Engineer: The target is a DUF1415 domain-containing protein from a Porticoccaceae bacterium: MSCKKSLEVEKQIRDWLYNFVIDLNLCPFARSVISDKSMRIAVYESSDLKKIIDSFLFELNLIQSVDQVEVSTTLMVLPNSLSDFDEYLSFIDLAEELMAEVGLEGIIQLASFHPKYQFEGESADSVSHFTNRSPYPIVHFLREDMVTQAINNFDKPESISAKNIRTLEVMGLDEIRRRMSFKTQDVFN

The starting binder is this nanobody: QVKLQESGGGLVQPGGSLRLSCASSVPYFSRYIMGWYRQAPGKQRELVAGITSNGRTNYADSVKGRFTISRDDAKNTVFLQMNSLTTEDTAVYYCNAERLQLFSITEYWGQGTQVTVSS

How does it sit?

Analyst: Every structure here, like every gain, loss or tie, is computed rather than measured. Numbering runs sequentially along each chain. The binder's CDR3 sets L100, L102 and F103 against a hydrophobic target surface that includes L17, F29 and L142. CDR1 meets target E105 and E144, while CDR2 lies near target P157 and E158.

Engineer: Binder Q101 hydrogen-bonds to target Q109, and binder I105 touches target S161. Does Q101->S/I105->S improve binding?

Analyst: No, predicted binding declines, so the start remains the parent. No reliable pose emerges to explain why.

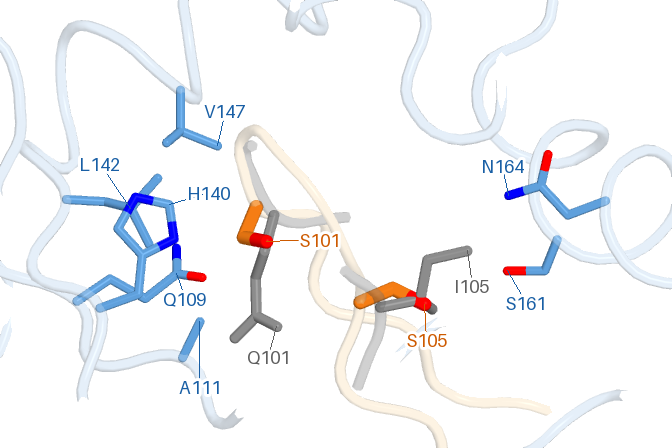
Q101->S/I105->S near target Q109, L142 and S161, with old side chains gray, new ones orange and target residues blue. The close-ups each come from a single predicted structure, whose polar contacts are dashed; the description keeps to bonds found in a majority of the models.

Engineer: Binder Y28 hydrogen-bonds to target E105, and binder R31 forms a salt bridge with target E144. Would I regret ordering Y28->R/R31->L?

Analyst: Not really; modelled binding is about the same, and the parent stays. R28 takes over the salt bridge, which may offset L31 making little contact.

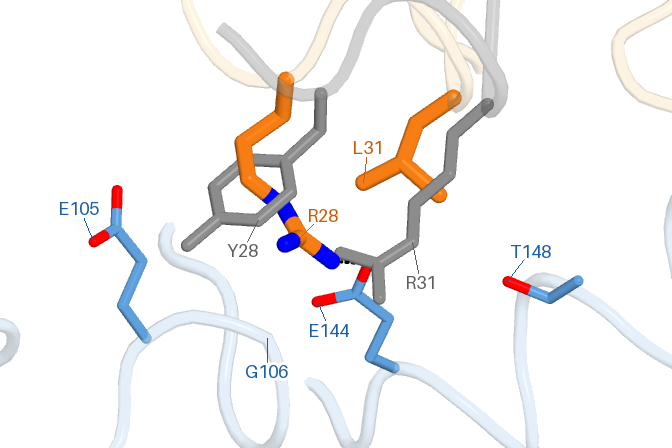
Y28->R/R31->L beside target E105, E144 and T148.

Engineer: Binder L102 rests against target F29, I34 and L142, and binder I105 against target S161. Should we expect improvement from L102->W/I105->M?

Analyst: Yes, improvement is expected, and this becomes the parent. W102 additionally reaches target V33, M146, V147 and A150, and its backbone bonds to H140. M105 adds target F119 and T131. Fuller hydrophobic packing probably helps, though neither mutation is isolated.

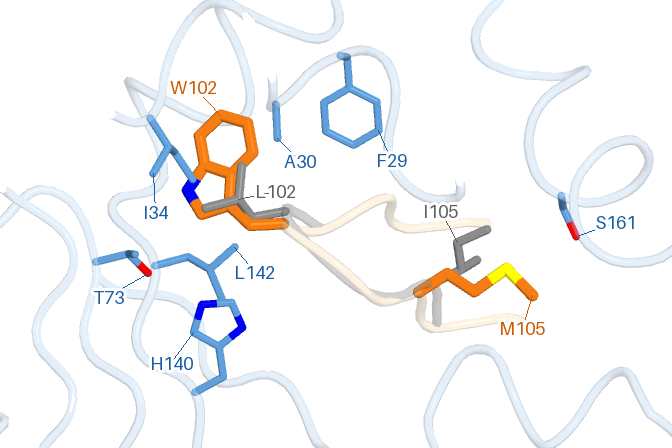
L102->W/I105->M among target F29, I34, H140 and S161.

Engineer: Besides bonding to target Q109, binder Q101 contacts target A111 and L142. Does Q101->L beat the parent?

Analyst: No, predicted binding falls sharply, with no dependable pose. Leucine is similar in size but its side chain cannot hydrogen-bond, suggesting the amide matters.

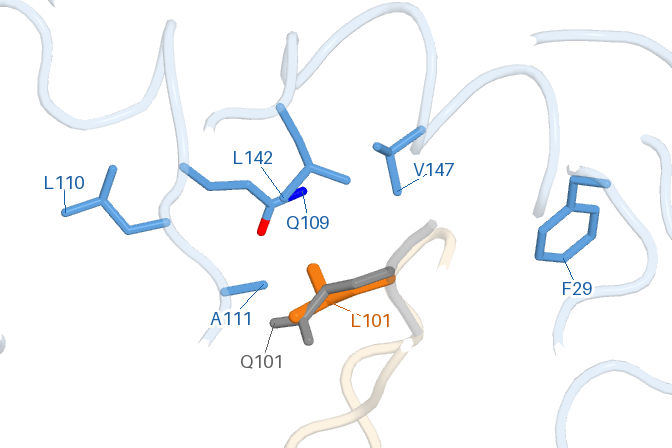
Q101->L beside target Q109, A111 and L142.

Engineer: Would I regret Q101->I/M105->Y? It replaces that same glutamine and the methionine lying against target F119, T131 and S161.

Analyst: Probably; computed binding gets much worse, and the binder cannot be placed with confidence. Losing the amide could suffice, so tyrosine's effect is unclear.

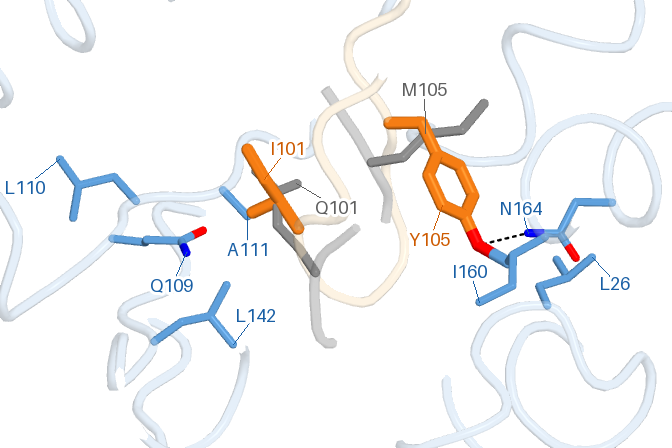
Q101->I/M105->Y near target Q109, L142 and I160.

Engineer: Binder E98 only grazes target E158 and S161. Should E98->L help?

Analyst: Yes, a large improvement is expected, making this the parent. L98 settles against both residues, although binder W102 loses its backbone bond and M105 its contact with target F119. Leucine plausibly relieves repulsion from target E158 while adding packing.

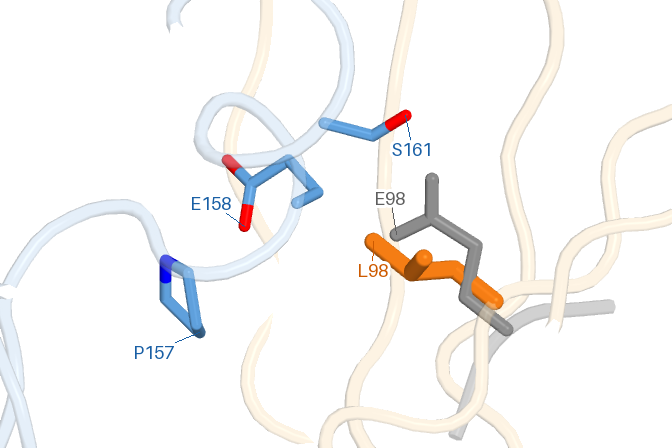
E98->L beside target P157, E158 and S161.

Engineer: Binder Y28 still bonds to target E105, and binder R31 leans on target E144. Does Y28->K/R31->K bind better?

Analyst: No, predicted binding is on a par, and the parent stays. K28 scarcely reaches target E105, while K31 keeps the E144 contact. Binder W109 gains a hydrogen bond to target E122. The tyrosine's bond seems dispensable or compensated.

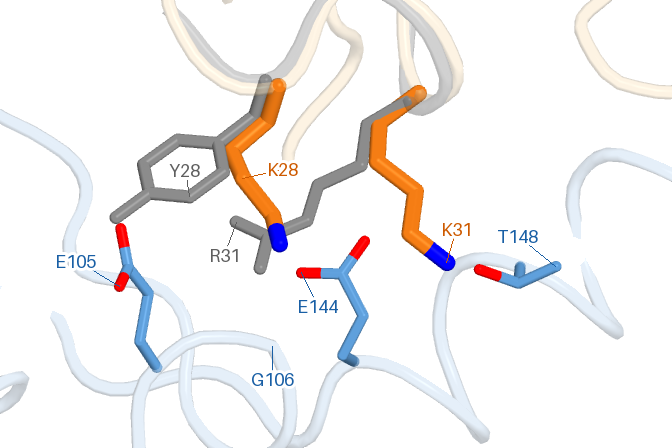
Y28->K/R31->K near target E105 and E144.

Engineer: Would I regret Y28->R/T52->I/T106->S? Y28 has that bond to target E105, T52 skims target P157, and T106 has no lasting contact.

Analyst: No, modelled binding improves, and all three carry forward. R28 lies against target E105, I52 brushes target I151, N152, P157 and E158, and S106 remains unengaged. Binder M105 regains target F119. These small shifts don't clearly explain the gain.

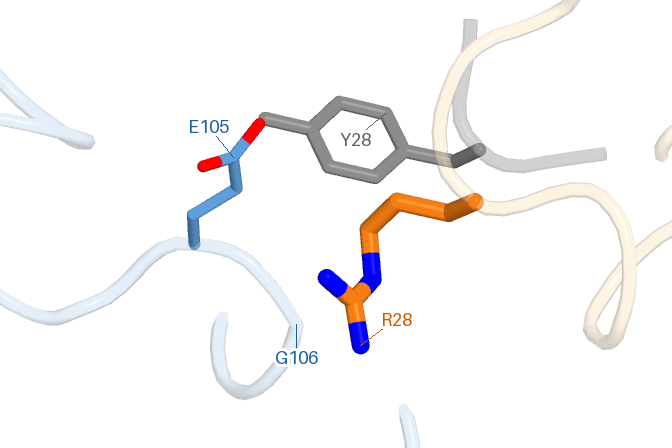
Y28->R beside target E105 and G106.

Engineer: Binder E107 hydrogen-bonds to target S161. Should we expect a gain from E107->D?

Analyst: No, expect a decline. Aspartate keeps the charge but is apparently too short to hold that bond. Elsewhere, binder R31 switches its salt bridge from target E144 to D145, and binder R99 loses a bond to target Q109.

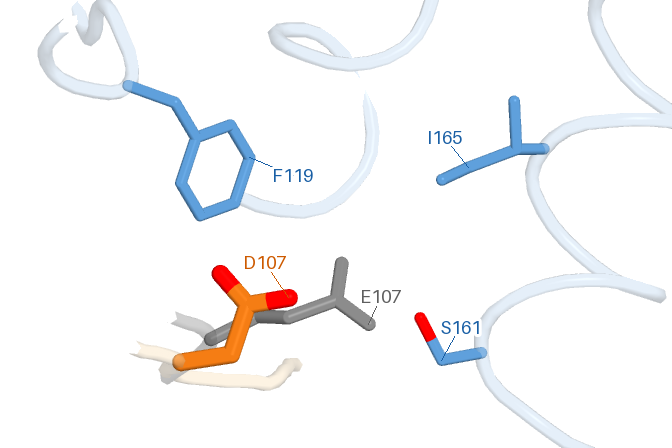
E107->D near target F119, S161 and I165.

Engineer: Binder R31 pairs with target E144, I33 touches target P157 and E158, and F103 nestles among target L17, V21, C27 and M39. Is R31->S/I33->T/F103->L an improvement?

Analyst: No, predicted binding drops steeply. S31 loses the salt bridge, T33 loses target P157, and L103 gives up target C27 and M39 while gaining L75. Smaller side chains may underfill the interface, but the blame cannot be divided.

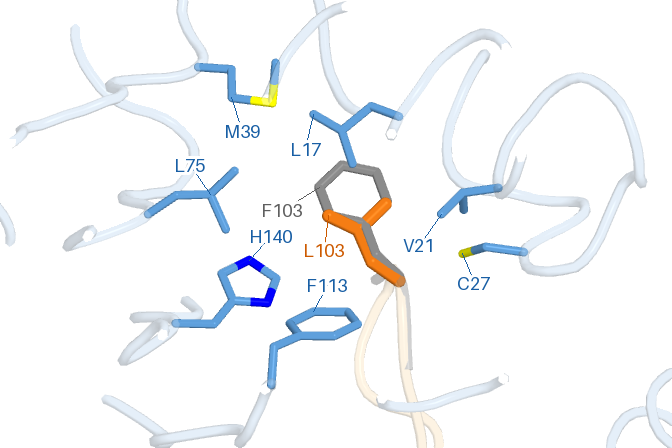
F103->L among target L17, V21, C27, M39 and F113.

Engineer: Binder N54 contacts target N152, and M105 contacts target F119, T131 and S161. Is N54->D/M105->D an order I'd regret?

Analyst: Probably; computed binding is far poorer, without a trustworthy pose. Burying a charge in methionine's place could be costly, though position 54 may contribute.

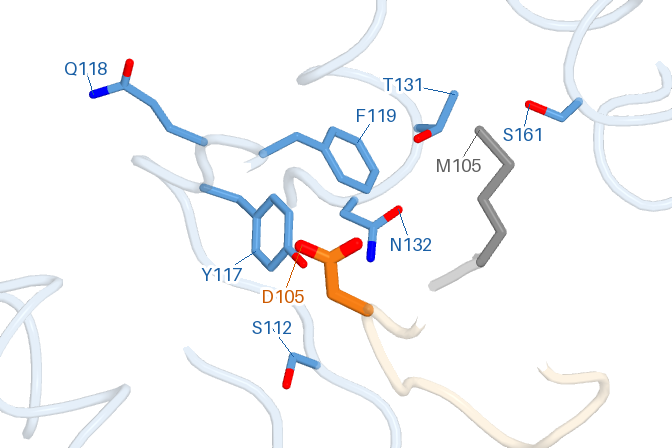
M105->D, overlaid on the parent's pose, near target F119, T131 and N132.

Engineer: Binder R56 hydrogen-bonds to the target backbone at N152 and F154, and F103 occupies the pocket by target L17 and V21. Should R56->E/F103->W improve things?

Analyst: No, expect a large decline. E56 loses those bonds, while W103 adds target I34, T73 and L75. The lost bonds or a crowded pocket could outweigh the extra contact.

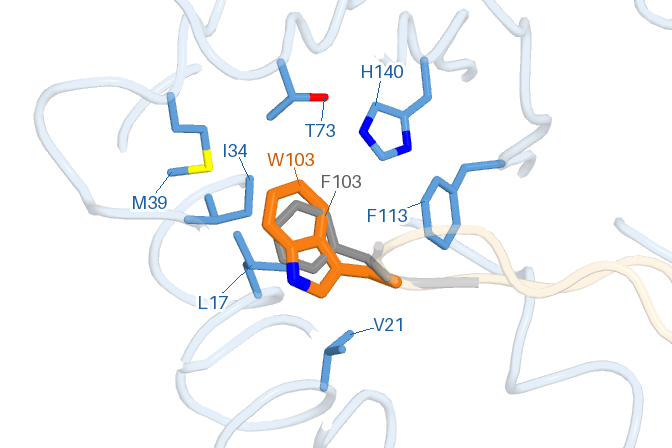
F103->W among target L17, V21, I34 and F113.

Engineer: Binder R31 bridges to target E144 and bonds to target G106 and T148, while S53 grazes target T148 and N152. Does R31->L/S53->G outdo the parent?

Analyst: Yes, predicted binding improves, and both mutations are kept. L31 rests on target E144, and G53 makes no steady contact. Binder Q101 gains a bond to the backbone of target L110, though binder R99 loses its salt bridge to target E144. The cause is uncertain, especially as R31->L was earlier part of a neutral pair.

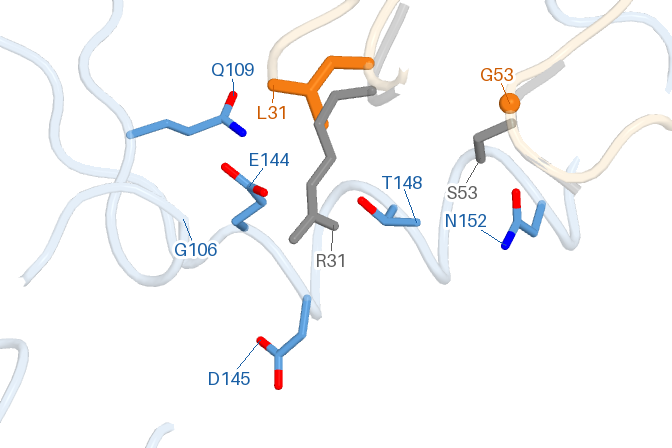
R31->L/S53->G near target E144, T148 and N152.

Engineer: Would I regret R56->L/S104->Y? R56 holds the target backbone at N152 and F154, and S104 touches target F113.

Analyst: Probably; modelled binding gets much worse. Y104 spreads across target A111, S112 and N132 and bonds to Y117, but L56 cannot make arginine's bonds, and binder W102 loses target I34. Removing R56 is again a suspect, as is tyrosine's bulk.

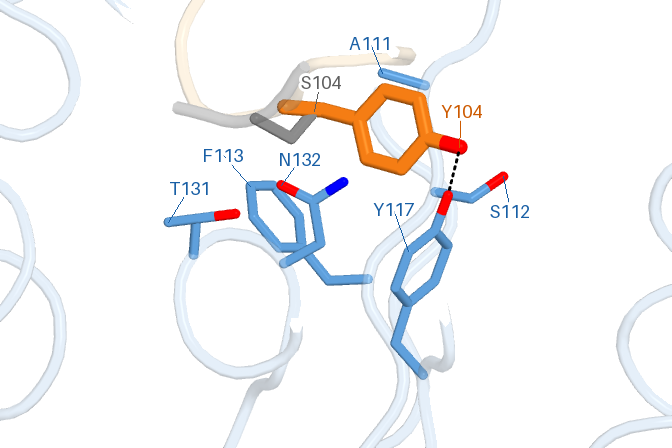
S104->Y beside target F113, Y117 and N132.

Engineer: Binder N58 touches target K156 and bonds to E158, and L100 sits against target F29, I151, P157 and I160. Should we expect better from N58->S/L100->Y?

Analyst: No, a decline is expected. S58 keeps the bond but loses the packing. Y100 trades packing against target P157 for bonds to the backbone of P157 and S161. The new bonds may not repay the lost fit.

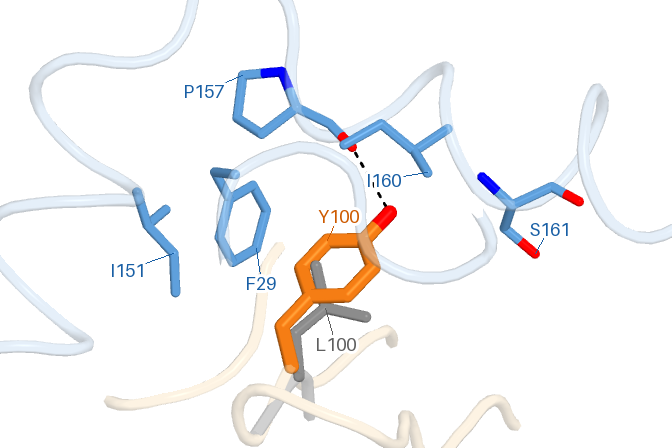
L100->Y among target F29, I151, P157 and I160.

Engineer: Which design comes out best overall?

Analyst: The one carrying Y28->R/R31->L/T52->I/S53->G/E98->L/L102->W/I105->M/T106->S. It is predicted to bind far better than the start, with a confidently modelled interface in which binder R28 supplies the salt bridge to target E144. Its sequence is: QVKLQESGGGLVQPGGSLRLSCASSVPRFSLYIMGWYRQAPGKQRELVAGIIGNGRTNYADSVKGRFTISRDDAKNTVFLQMNSLTTEDTAVYYCNALRLQWFSMSEYWGQGTQVTVSS

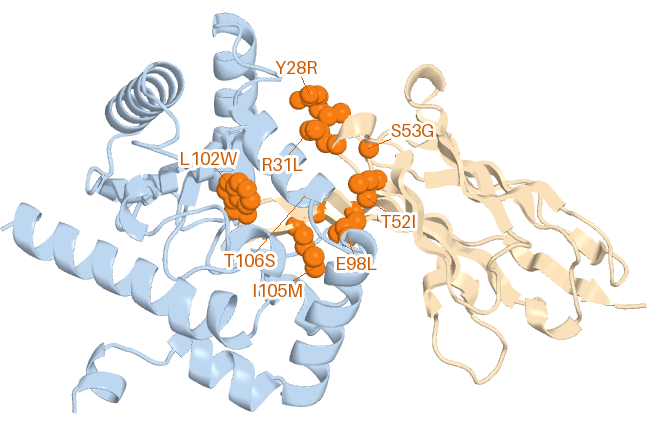
The whole final complex, target pale blue and binder pale orange, with side chains that differ from the start as orange spheres.

Engineer: What does this target want from a binder?

Analyst: The predictions favor a largely hydrophobic CDR3 with well-placed polar anchors. Single mutations give the clearest evidence: leucine over glutamate at binder 98, beside target E158; glutamine at 101, bonding to target Q109; and glutamate at 107, long enough to reach target S161.

Combined mutations support, less directly, binder W102 and M105 for broad packing, L100 and F103 in their hydrophobic sites, a small S104, and R56 to hold the target backbone. Binder positions 28 and 31 are more tolerant.

The predictions disfavor nonpolar replacements at 101, shortening 107, and the combinations that remove R56 or put serine or aspartate at 105. They also caution against bulk for its own sake, since variants with larger aromatics at 100, 103 or 104 make new contacts yet fare worse.